This site on methylated-DNA--protein-cysteine methyltransferase, a DNA repair protein from Acidobacteriota, poses a mixed chemical problem. Nonpolar side chains and proline-bearing loops lie beside a helix rich in acidic residues, so a binder has to cover greasy surface while accommodating nearby charges and exposed backbone. The starting design is a 63-residue minibinder with two helices joined by a long loop. Every complex described here is a computed model, and every binding outcome is a prediction drawn from such models, not a measurement.

Target sequence: MIRSRAVLPPDEVPTATDPATANEVKPARILLPSPIGNLGIELRGSALTRIALSPAPRERRQYVPLAKMEESELLDEVIGRLSEYLAGVRTQLELEYDLGPSGVDAFARRVLRETTRIPFGRTRTYKEVATAVGRPTAYRQVVAILLANPLPIVLPCHRVIPGKAGIGGYVGGEAKKRWLLRLERNYQPPAA

Starting binder: VPTREERRRDREERMRRLMEAVEPAADGKGSDAGGPAKRADPEDVRALLRALRRLFAREAARD

A model of the two together, with the target as the first chain:
């Protein structure tokens, strides 16, 4: 799209222009250790807007190492819930997310949100997801959308598999998908 | 309704399991040769452990 603007919309000012709102204008990008490798997480306010699985060295430069982050209860909650899930002691993340900054289109947004309806420890096929979002013949497009998922784990695309053989691809690679599926299959609820 | 003691024991067990899942990355044992957590900076792992301890301390204080 060619952008031609006489006046920018107020919500398109990309950087904070007023110190009074500066603490909520910029993304926080944190590098978090995990059992499946480093996670690059992006927060805007209280919402997760991106998760990178094992970011490459060049990509990692945009993240602040966790050791250098200022402490906050919000950050503790986000990283705690992610860490608890990956350790097999939490099944529901209940973390706020926002797909707006990733710029995914309306259909991709519906596909990604549909993954949140797949319960922990369960799976669906790409065709079942395509049918659930009203496009039963678009399952190849569903595959592509999920391979580009900007918020893996939180939007659990690892729970979507082919109808036939194998477990399919994953935004973080097949080994991480297998690991996550195994984590969920092996979950034992706490003693009643 | 679980008793206060039962909630404390559950919280301590969850914390133990979580710390065990995180701790191997901190000691550097099992370096980058095939393990997913092997590339973690030990200082980041220690920062994670501190954050988790703060989280559980806040949970305990609410009980």
């Amino acid at each position: 799209m060619i952008r031609s603007r006489a006046v920018l919309p107020p919500d398109e000012v990309p950087t904070a222009t007023d110190p009074a709102t500066a603490n909520e204008v910029k993304p926080a990008r944190i590098l978090l250790p995990s059992p499946i490798g480093n996670l690059g997480i992006e927060l805007r306010g209280s919402a997760l807007t991106r998760i990178a699985l094992s970011p490459a060295p060049r990509e990692r430069r945009q993240y602040v190492p966790l050791a250098k982050m200022e402490e906050s209860e919000l950050l503790d909650e986000v990283i705690g819930r992610l860490s608890e899930y990956l350790a097999g002691v939490r099944t529901q993340l209940e973390l706020e997310y926002d797909l707006g900054p990733s710029g995914v289109d309306a259909f991709a947004r519906r596909v990604l949100r549909e993954t949140t309806r797949i319960p922990f420890g369960r799976t669906r096929t790409y065709k079942e997801v395509a049918t659930a979002v009203g496009r039963p013949t678009a399952y190849r497009q569903v595959v592509a959308i999920l391979l580009a998922n900007p918020l893996p784990i939180v939007l659990p695309c690892h729970r979507v598999i082919p109808g036939k053989a194998g477990i399919g691809g994953y935004v973080g690679g097949e080994a991480k998908k297998r690991w996550l599926l195994r984590l969920e299959r092996n979950y034992q609820p706490p003693a009643a | 309704v679980p008793t206060r003691e039962e909630r404390r024991r559950d919280r301590e067990e969850r914390m133990r399991r979580l710390m065990e899942a995180v701790e191997p990355a901190a000691d550097g044992k099992g370096s980058d040769a095939g393990g997913p957590a092997k590339r973690a900076d030990p200082e980041d792992v220690r920062a994670l452990l501190r954050a988790l301890r703060r989280l559980f301390a806040r949970e305990a204080a609410r009980d």

At the start, binder helix 1 lies against target S83, E84, A87 and V89, while helix 2 runs from target P33 and L66 to the acidic stretch around D76. Each variant is built on the template, meaning the best design so far, and is compared with it.

## Variant 1: A21→L and A40→K

A21 in binder helix 1 rests against target A87, and A40 in the loop grazes target P33 and N38. Introduced together, A21→L and A40→K give a predicted affinity that is compromised, so the template stands.

L21 still meets target A87 and K40 leans on target P33, but helix 2 loses packing against target P33, P65 and D76. The larger side chains may nudge the binder out of place, though neither can be blamed alone.

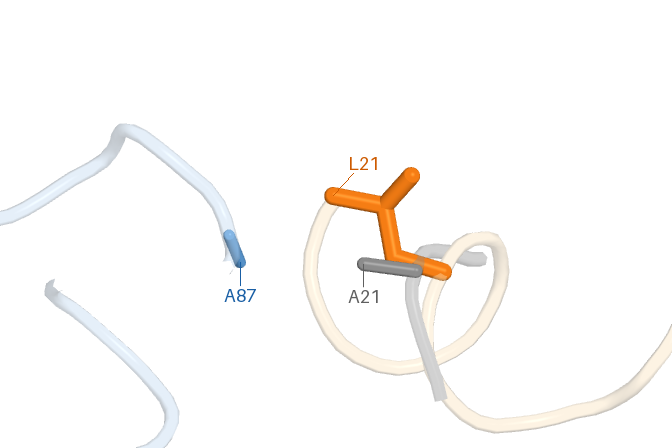
A21→L is shown beside target A87, with the old side chain in gray, the new one in orange and the target in blue. Only one of the repeated predictions is pictured each time, with dashes for its possible hydrogen bonds; a bond that most other predictions lack is treated as absent in the text.

## Variant 2: L18→Q

L18 in binder helix 1 lies against target S83 and E84. Computed against the template, L18→Q is strongly negative for binding and is not kept.

The variant cannot be placed reliably on the target, so its contacts are unknown. A polar amide probably makes a poor replacement for leucine where the helix shields the target from water.

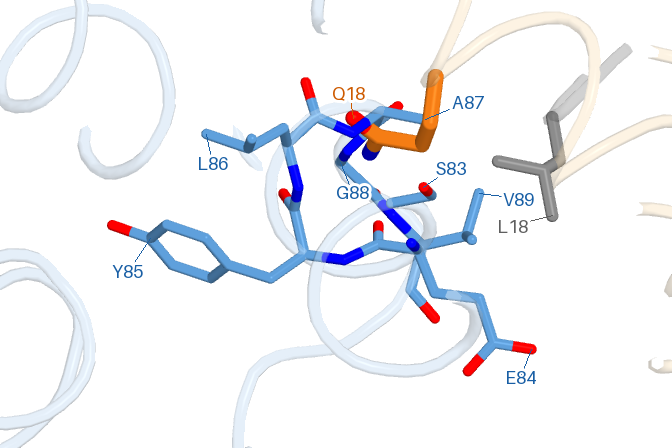
L18→Q is laid onto the earlier design's pose, near target S83, E84, A87 and V89.

## Variant 3: K38→D

K38 in the binder loop has no lasting contact with the target. K38→D is predicted to make the design bind better, and it enters the template.

D38 nestles against target G37 and S54, hydrogen bonds to S54, and engages target N38 through both backbone and side-chain hydrogen bonds. A short carboxylate seems well suited to these polar groups and may anchor the loop.

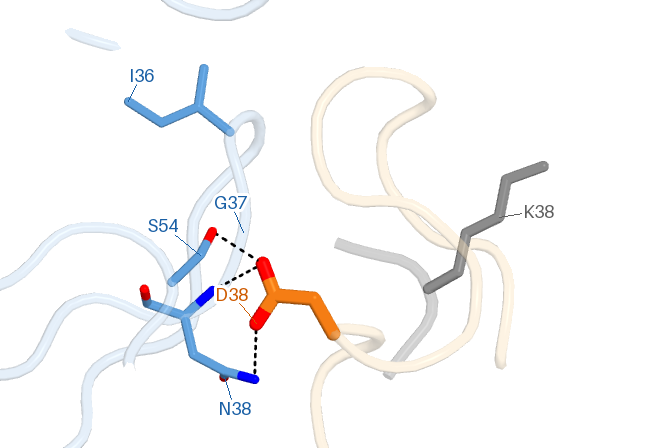
K38→D is shown near target I36, G37, N38 and S54, with the old binder laid onto the new pose.

## Variant 4: F56→Y

F56 in binder helix 2 only brushes target E84. With F56→Y, predicted binding goes up, and the substitution is carried forward.

Y56 lies against target E84 and hydrogen bonds to it. Elsewhere, binder L18 reaches target A87, and the backbone of binder R39 bonds to target N38. The likely advantage is the hydroxyl, which offers the carboxylate a donor while preserving the ring.

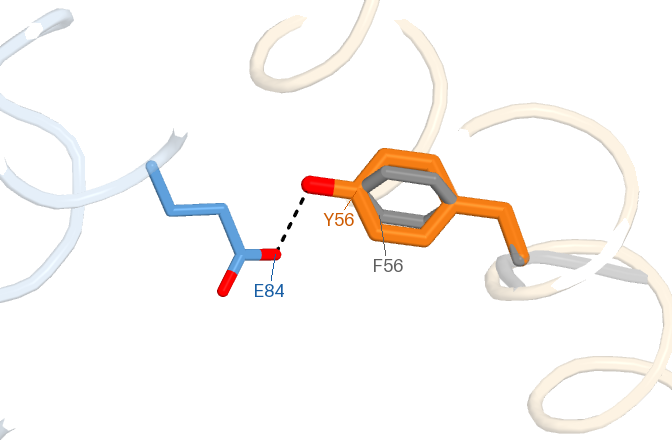
F56→Y is shown next to target E84.

## Variant 5: V1→M

V1, at the binder's amino terminus, has no settled partner on the target. V1→M probably makes no difference to modelled binding, and the template is unchanged.

M1 finds no partner either, which may explain the indifference. Binder R14 loses touch with target P190 at no evident cost.

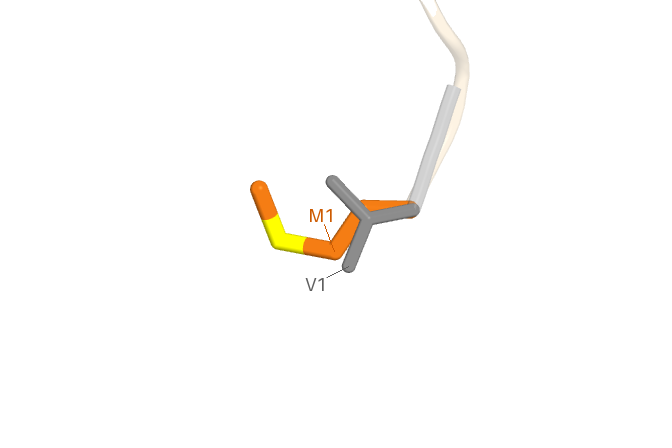
V1→M is shown with no target residue close enough to draw.

## Variant 6: D32→G

D32 in the binder loop skims target A175. Computationally, the binder carrying D32→G binds comparably to the template, which keeps its aspartate.

G32 makes only glancing contact with target P35 and W179. The acidic side chain appears to contribute little in this setting.

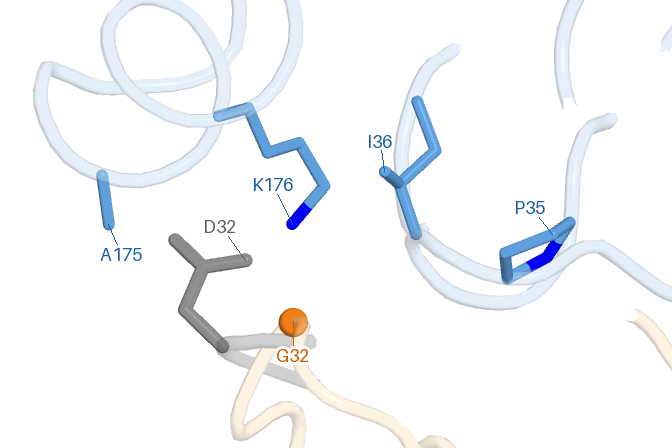
D32→G is shown among target P35, I36, A175 and K176.

## Variant 7: A40→H

In the current template, loop residue A40 sits against target P33. Introducing A40→H lowers the predicted affinity, so alanine stays.

H40 touches target P33, G37 and N38 and hydrogen bonds to N38 and the S34 backbone, while binder L48 loses target L32. Added contacts need not be a net gain. Like the variant containing K40, this one loses helix 2 packing, suggesting that bulk here disturbs the neighboring interface.

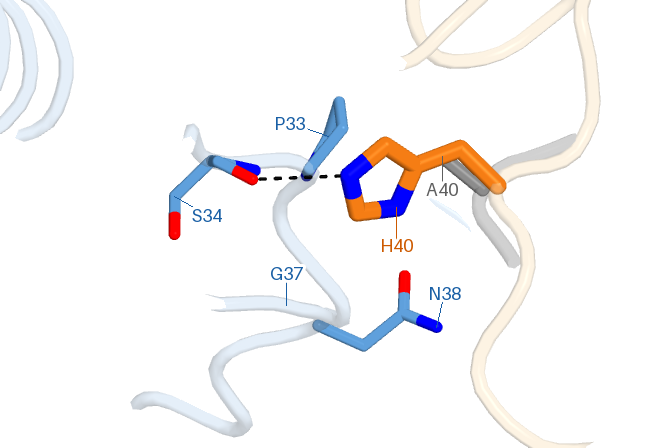
A40→H is shown with target P33, S34, G37 and N38.

## Variant 8: L52→R and R54→I

In binder helix 2, L52 lightly touches target G80 and S83, while R54 forms salt bridges with target E71 and D76. Set against the template, L52→R with R54→I computes as negative for binding, and neither is retained.

R52 meets target G80 and pairs with target E84, but I54 holds on to nothing, and binder L18, L48 and L55 each lose some packing. The new salt bridge plausibly fails to repay those removed, although the two substitutions are not separated.

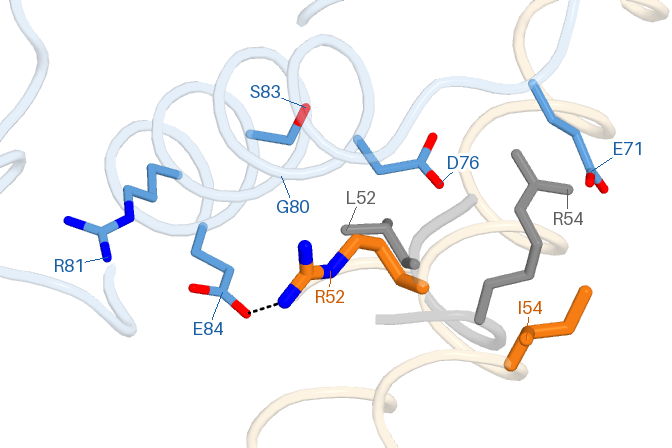
L52→R and R54→I are shown along target E71, D76, G80, S83 and E84.

## Variant 9: R17→W and L55→G

R17 in binder helix 1 contacts target V89 and hydrogen bonds to the backbone of target G88 and Q188; L55 in helix 2 rests on target E77. Together, R17→W and L55→G make the design bind far worse in the prediction, and both are discarded.

W17 keeps target V89 without the hydrogen bonds, and G55 loses contact. Binder R14, L18 and L48 also shed packing, though R54 gains some against target D76. Glycine may loosen the helix as well, but either substitution could dominate.

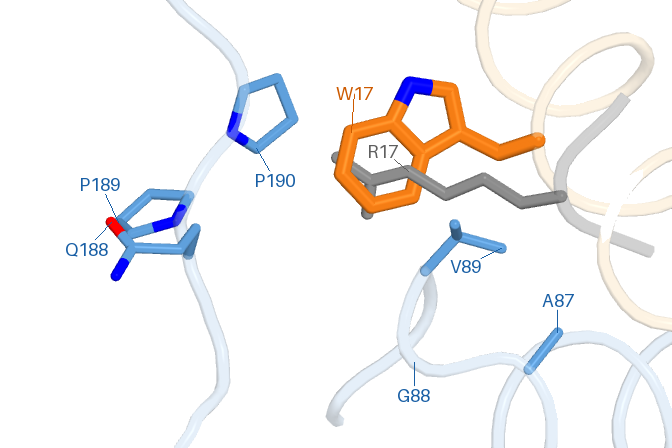
R17→W is shown near target G88, V89, Q188 and P190.

## Variant 10: D32→G and A37→E

In the binder loop, D32 grazes target A175, and the backbone of A37 hydrogen bonds to target R60. With D32→G and A37→E, expected binding stays put, as does the template.

G32 has no persistent partner, and E37 keeps the bond to target R60. Because that bond uses the main chain, it probably depends little on the side chain.

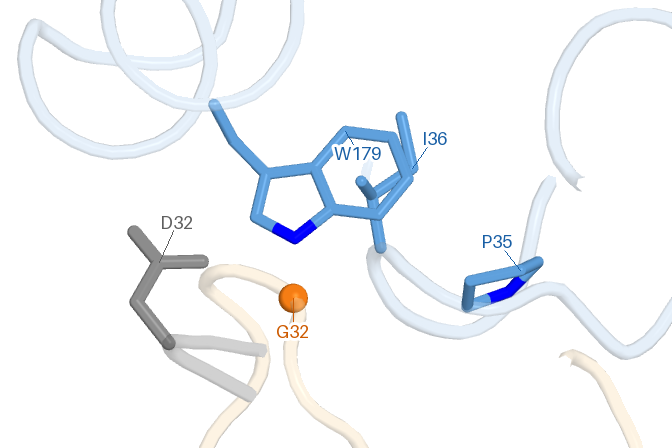
D32→G is shown near target P35, I36 and W179, with the old binder laid onto the new pose.

## Variant 11: L18→A and E43→F

L18 in binder helix 1 now covers target S83, E84 and A87, whereas E43 in helix 2 just reaches target A67. L18→A with E43→F is predicted to impair binding severely, and the pair is dropped.

No trustworthy arrangement of the complex emerges. The effect of F43 is unresolved, but the result agrees with L18→Q and suggests that position 18 needs both size and nonpolar character.

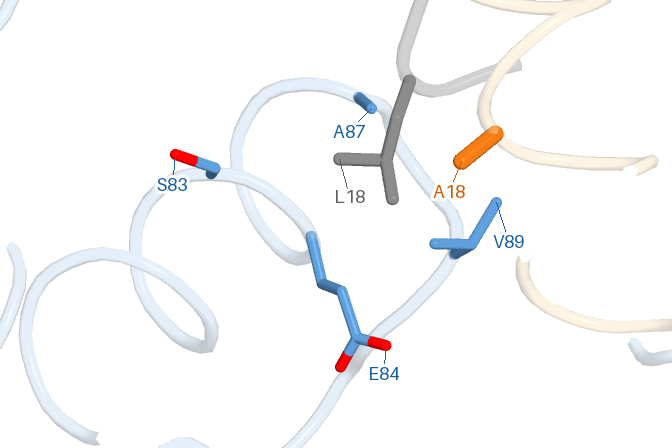
L18→A is shown with target S83, E84, A87 and V89.

## Variant 12: R54→P

R54 in binder helix 2 bridges the carboxylates of target E71 and D76. In the computation, the binder carrying R54→P binds much less favorably than the template, so arginine remains.

P54 makes no stable contact, binder L55 leaves target E77, and binder R14 loses target P190 and its salt bridge to target E84. Proline removes the charge and lacks the backbone hydrogen a helix needs, so distortion may compound the loss.

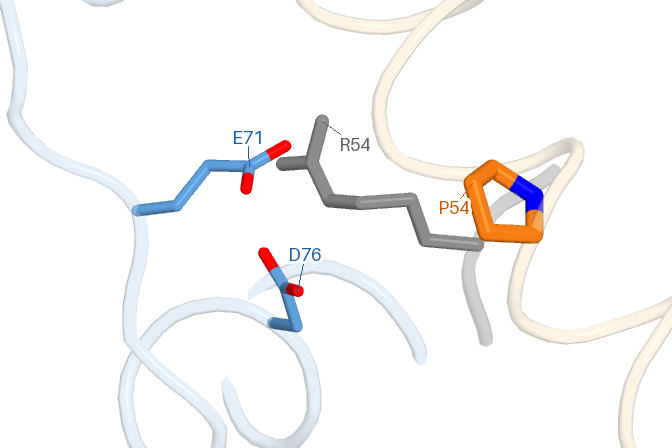
R54→P is shown opposite target E71 and D76.

## Variant 13: Y56→E

Y56 in binder helix 2 touches target E84 and hydrogen bonds to it. Placed in the binder, Y56→E gives a sharply reduced predicted affinity, and tyrosine is kept.

E56 does not engage the target, binder R14 parts from target E84 and P190, and binder L18 from target A87. Losing the ring and setting one carboxylate near another likely unsettles this region.

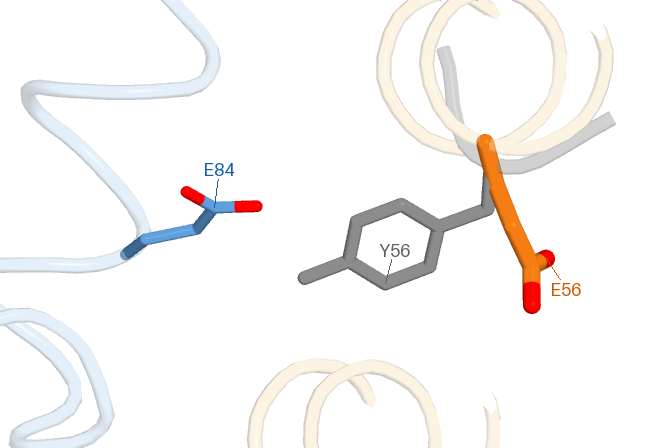
Y56→E is shown beside target E84.

## Variant 14: A47→L

A47 in binder helix 2 fits against target L66 and A67. Compared with the template, the computed outcome of A47→L is negative for binding, so it is set aside.

L47 keeps the same partners, but binder L48 loses target L66, binder L55 shifts from target E77 to D76, and binder L52 meets target S83. The helix seems to move to accommodate a side chain too large for the gap.

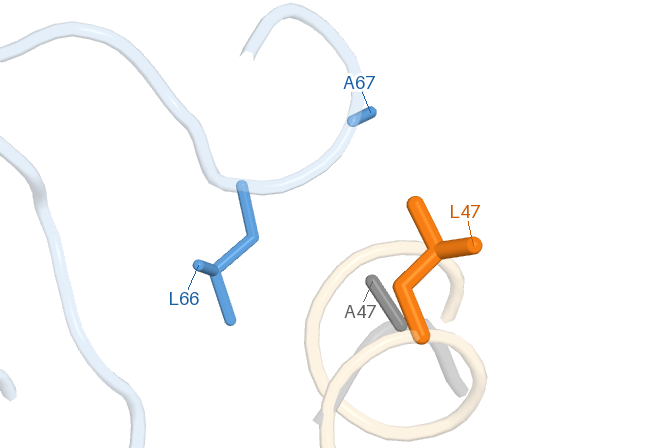
A47→L is shown against target L66 and A67.

## Variant 15: A25→L and G34→V

A25 in binder helix 1 scarcely reaches target S34, and G34 in the loop has no regular partner. A25→L and G34→V together make the design bind better in the model, and both join the template.

L25 covers target P33, S34 and P35, and V34 covers target I36 and G37. Binder R9 gains target A192, while binder R39 loses its backbone bond to target N38. Fuller nonpolar coverage of this target loop probably explains the gain, though the credit cannot be divided.

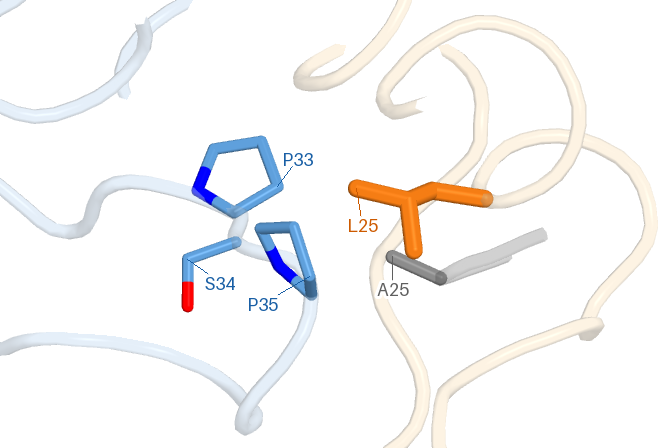
A25→L is shown with target P33, S34 and P35.

## Variant 16: A51→L and R54→K

In binder helix 2, A51 now only brushes target D76 and I79, and R54 pairs with target E71 and D76. Under A51→L and R54→K, predicted binding holds level, and the template is retained.

K54 preserves the salt bridges, suggesting that positive charge is what matters there. L51 presses against target D76 and I79, but among other shifts along the helix, binder L48 loses I79. The gains and losses may cancel.

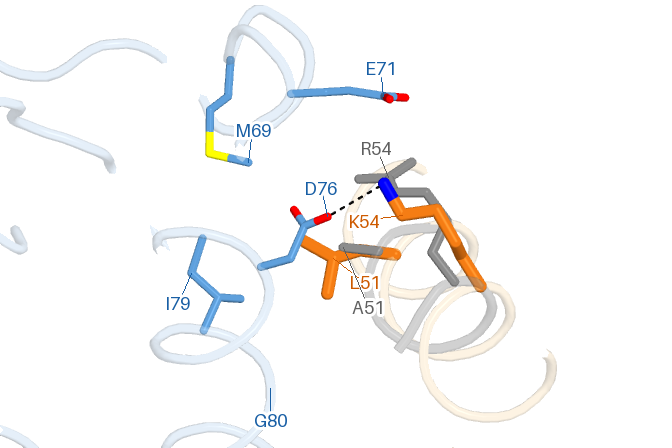
R54→K and A51→L are shown near target E71, D76 and I79.

## Variant 17: D10→E and R17→K

In binder helix 1, D10 skims target P190, while R17 contacts target V89 and now hydrogen bonds to the backbone of target Q188 and P189. D10→E with R17→K probably leaves computed binding unchanged, and neither is adopted.

E10 remains marginal, and K17 keeps target V89 without the hydrogen bonds. Binder R9, E13 and R14 lose packing on the target's tail, so those peripheral contacts appear to count for little.

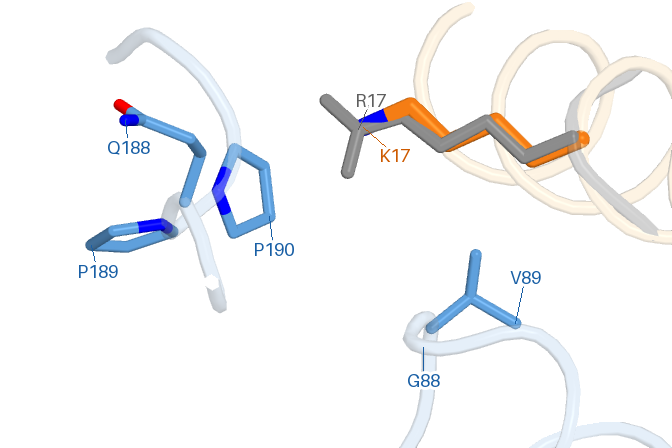
R17→K is shown with target G88, V89, Q188, P189 and P190.

## The best design and what the target wants

The best design is variant 15, which carries A25→L, G34→V, K38→D and F56→Y and is predicted to bind far better than the start.

Final binder: VPTREERRRDREERMRRLMEAVEPLADGKGSDAVGPADRADPEDVRALLRALRRLYAREAARD

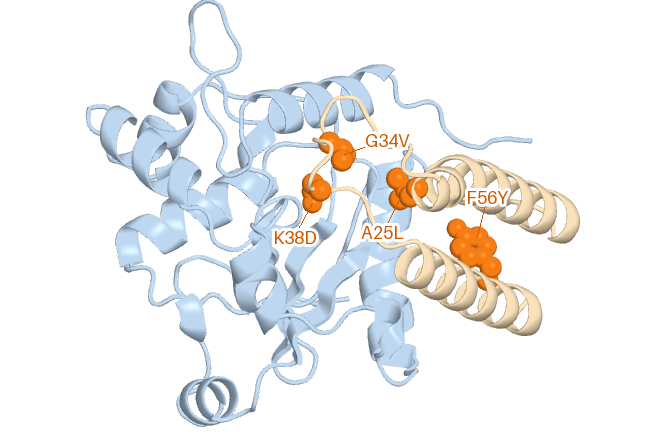
The final complex is shown with the target in pale blue, the binder in pale orange and the side chains that differ from the start as orange spheres.

The predictions favor a substantial nonpolar side chain at binder position 18, against target S83 and E84, and the pair L25 and V34 over the target loop from P33 to G37. Binder D44 and L48 also sit centrally, by target P33 and L66, though no variant tests them.

Among polar contacts, the models favor aspartate at binder position 38 for target N38 and S54, a positive side chain at 54 for target E71 and D76, and tyrosine at 56 for target E84. Binder positions 1, 10, 32 and 37 tolerate the substitutions tried, and 17 accepts lysine.

The predictions argue against shrinking binder L18 or making it polar, adding bulk at 40 or 47, putting proline at 54, or placing an acid at 56. They favor filling open space and matching the target's polar groups while keeping alanine where the surfaces already meet closely.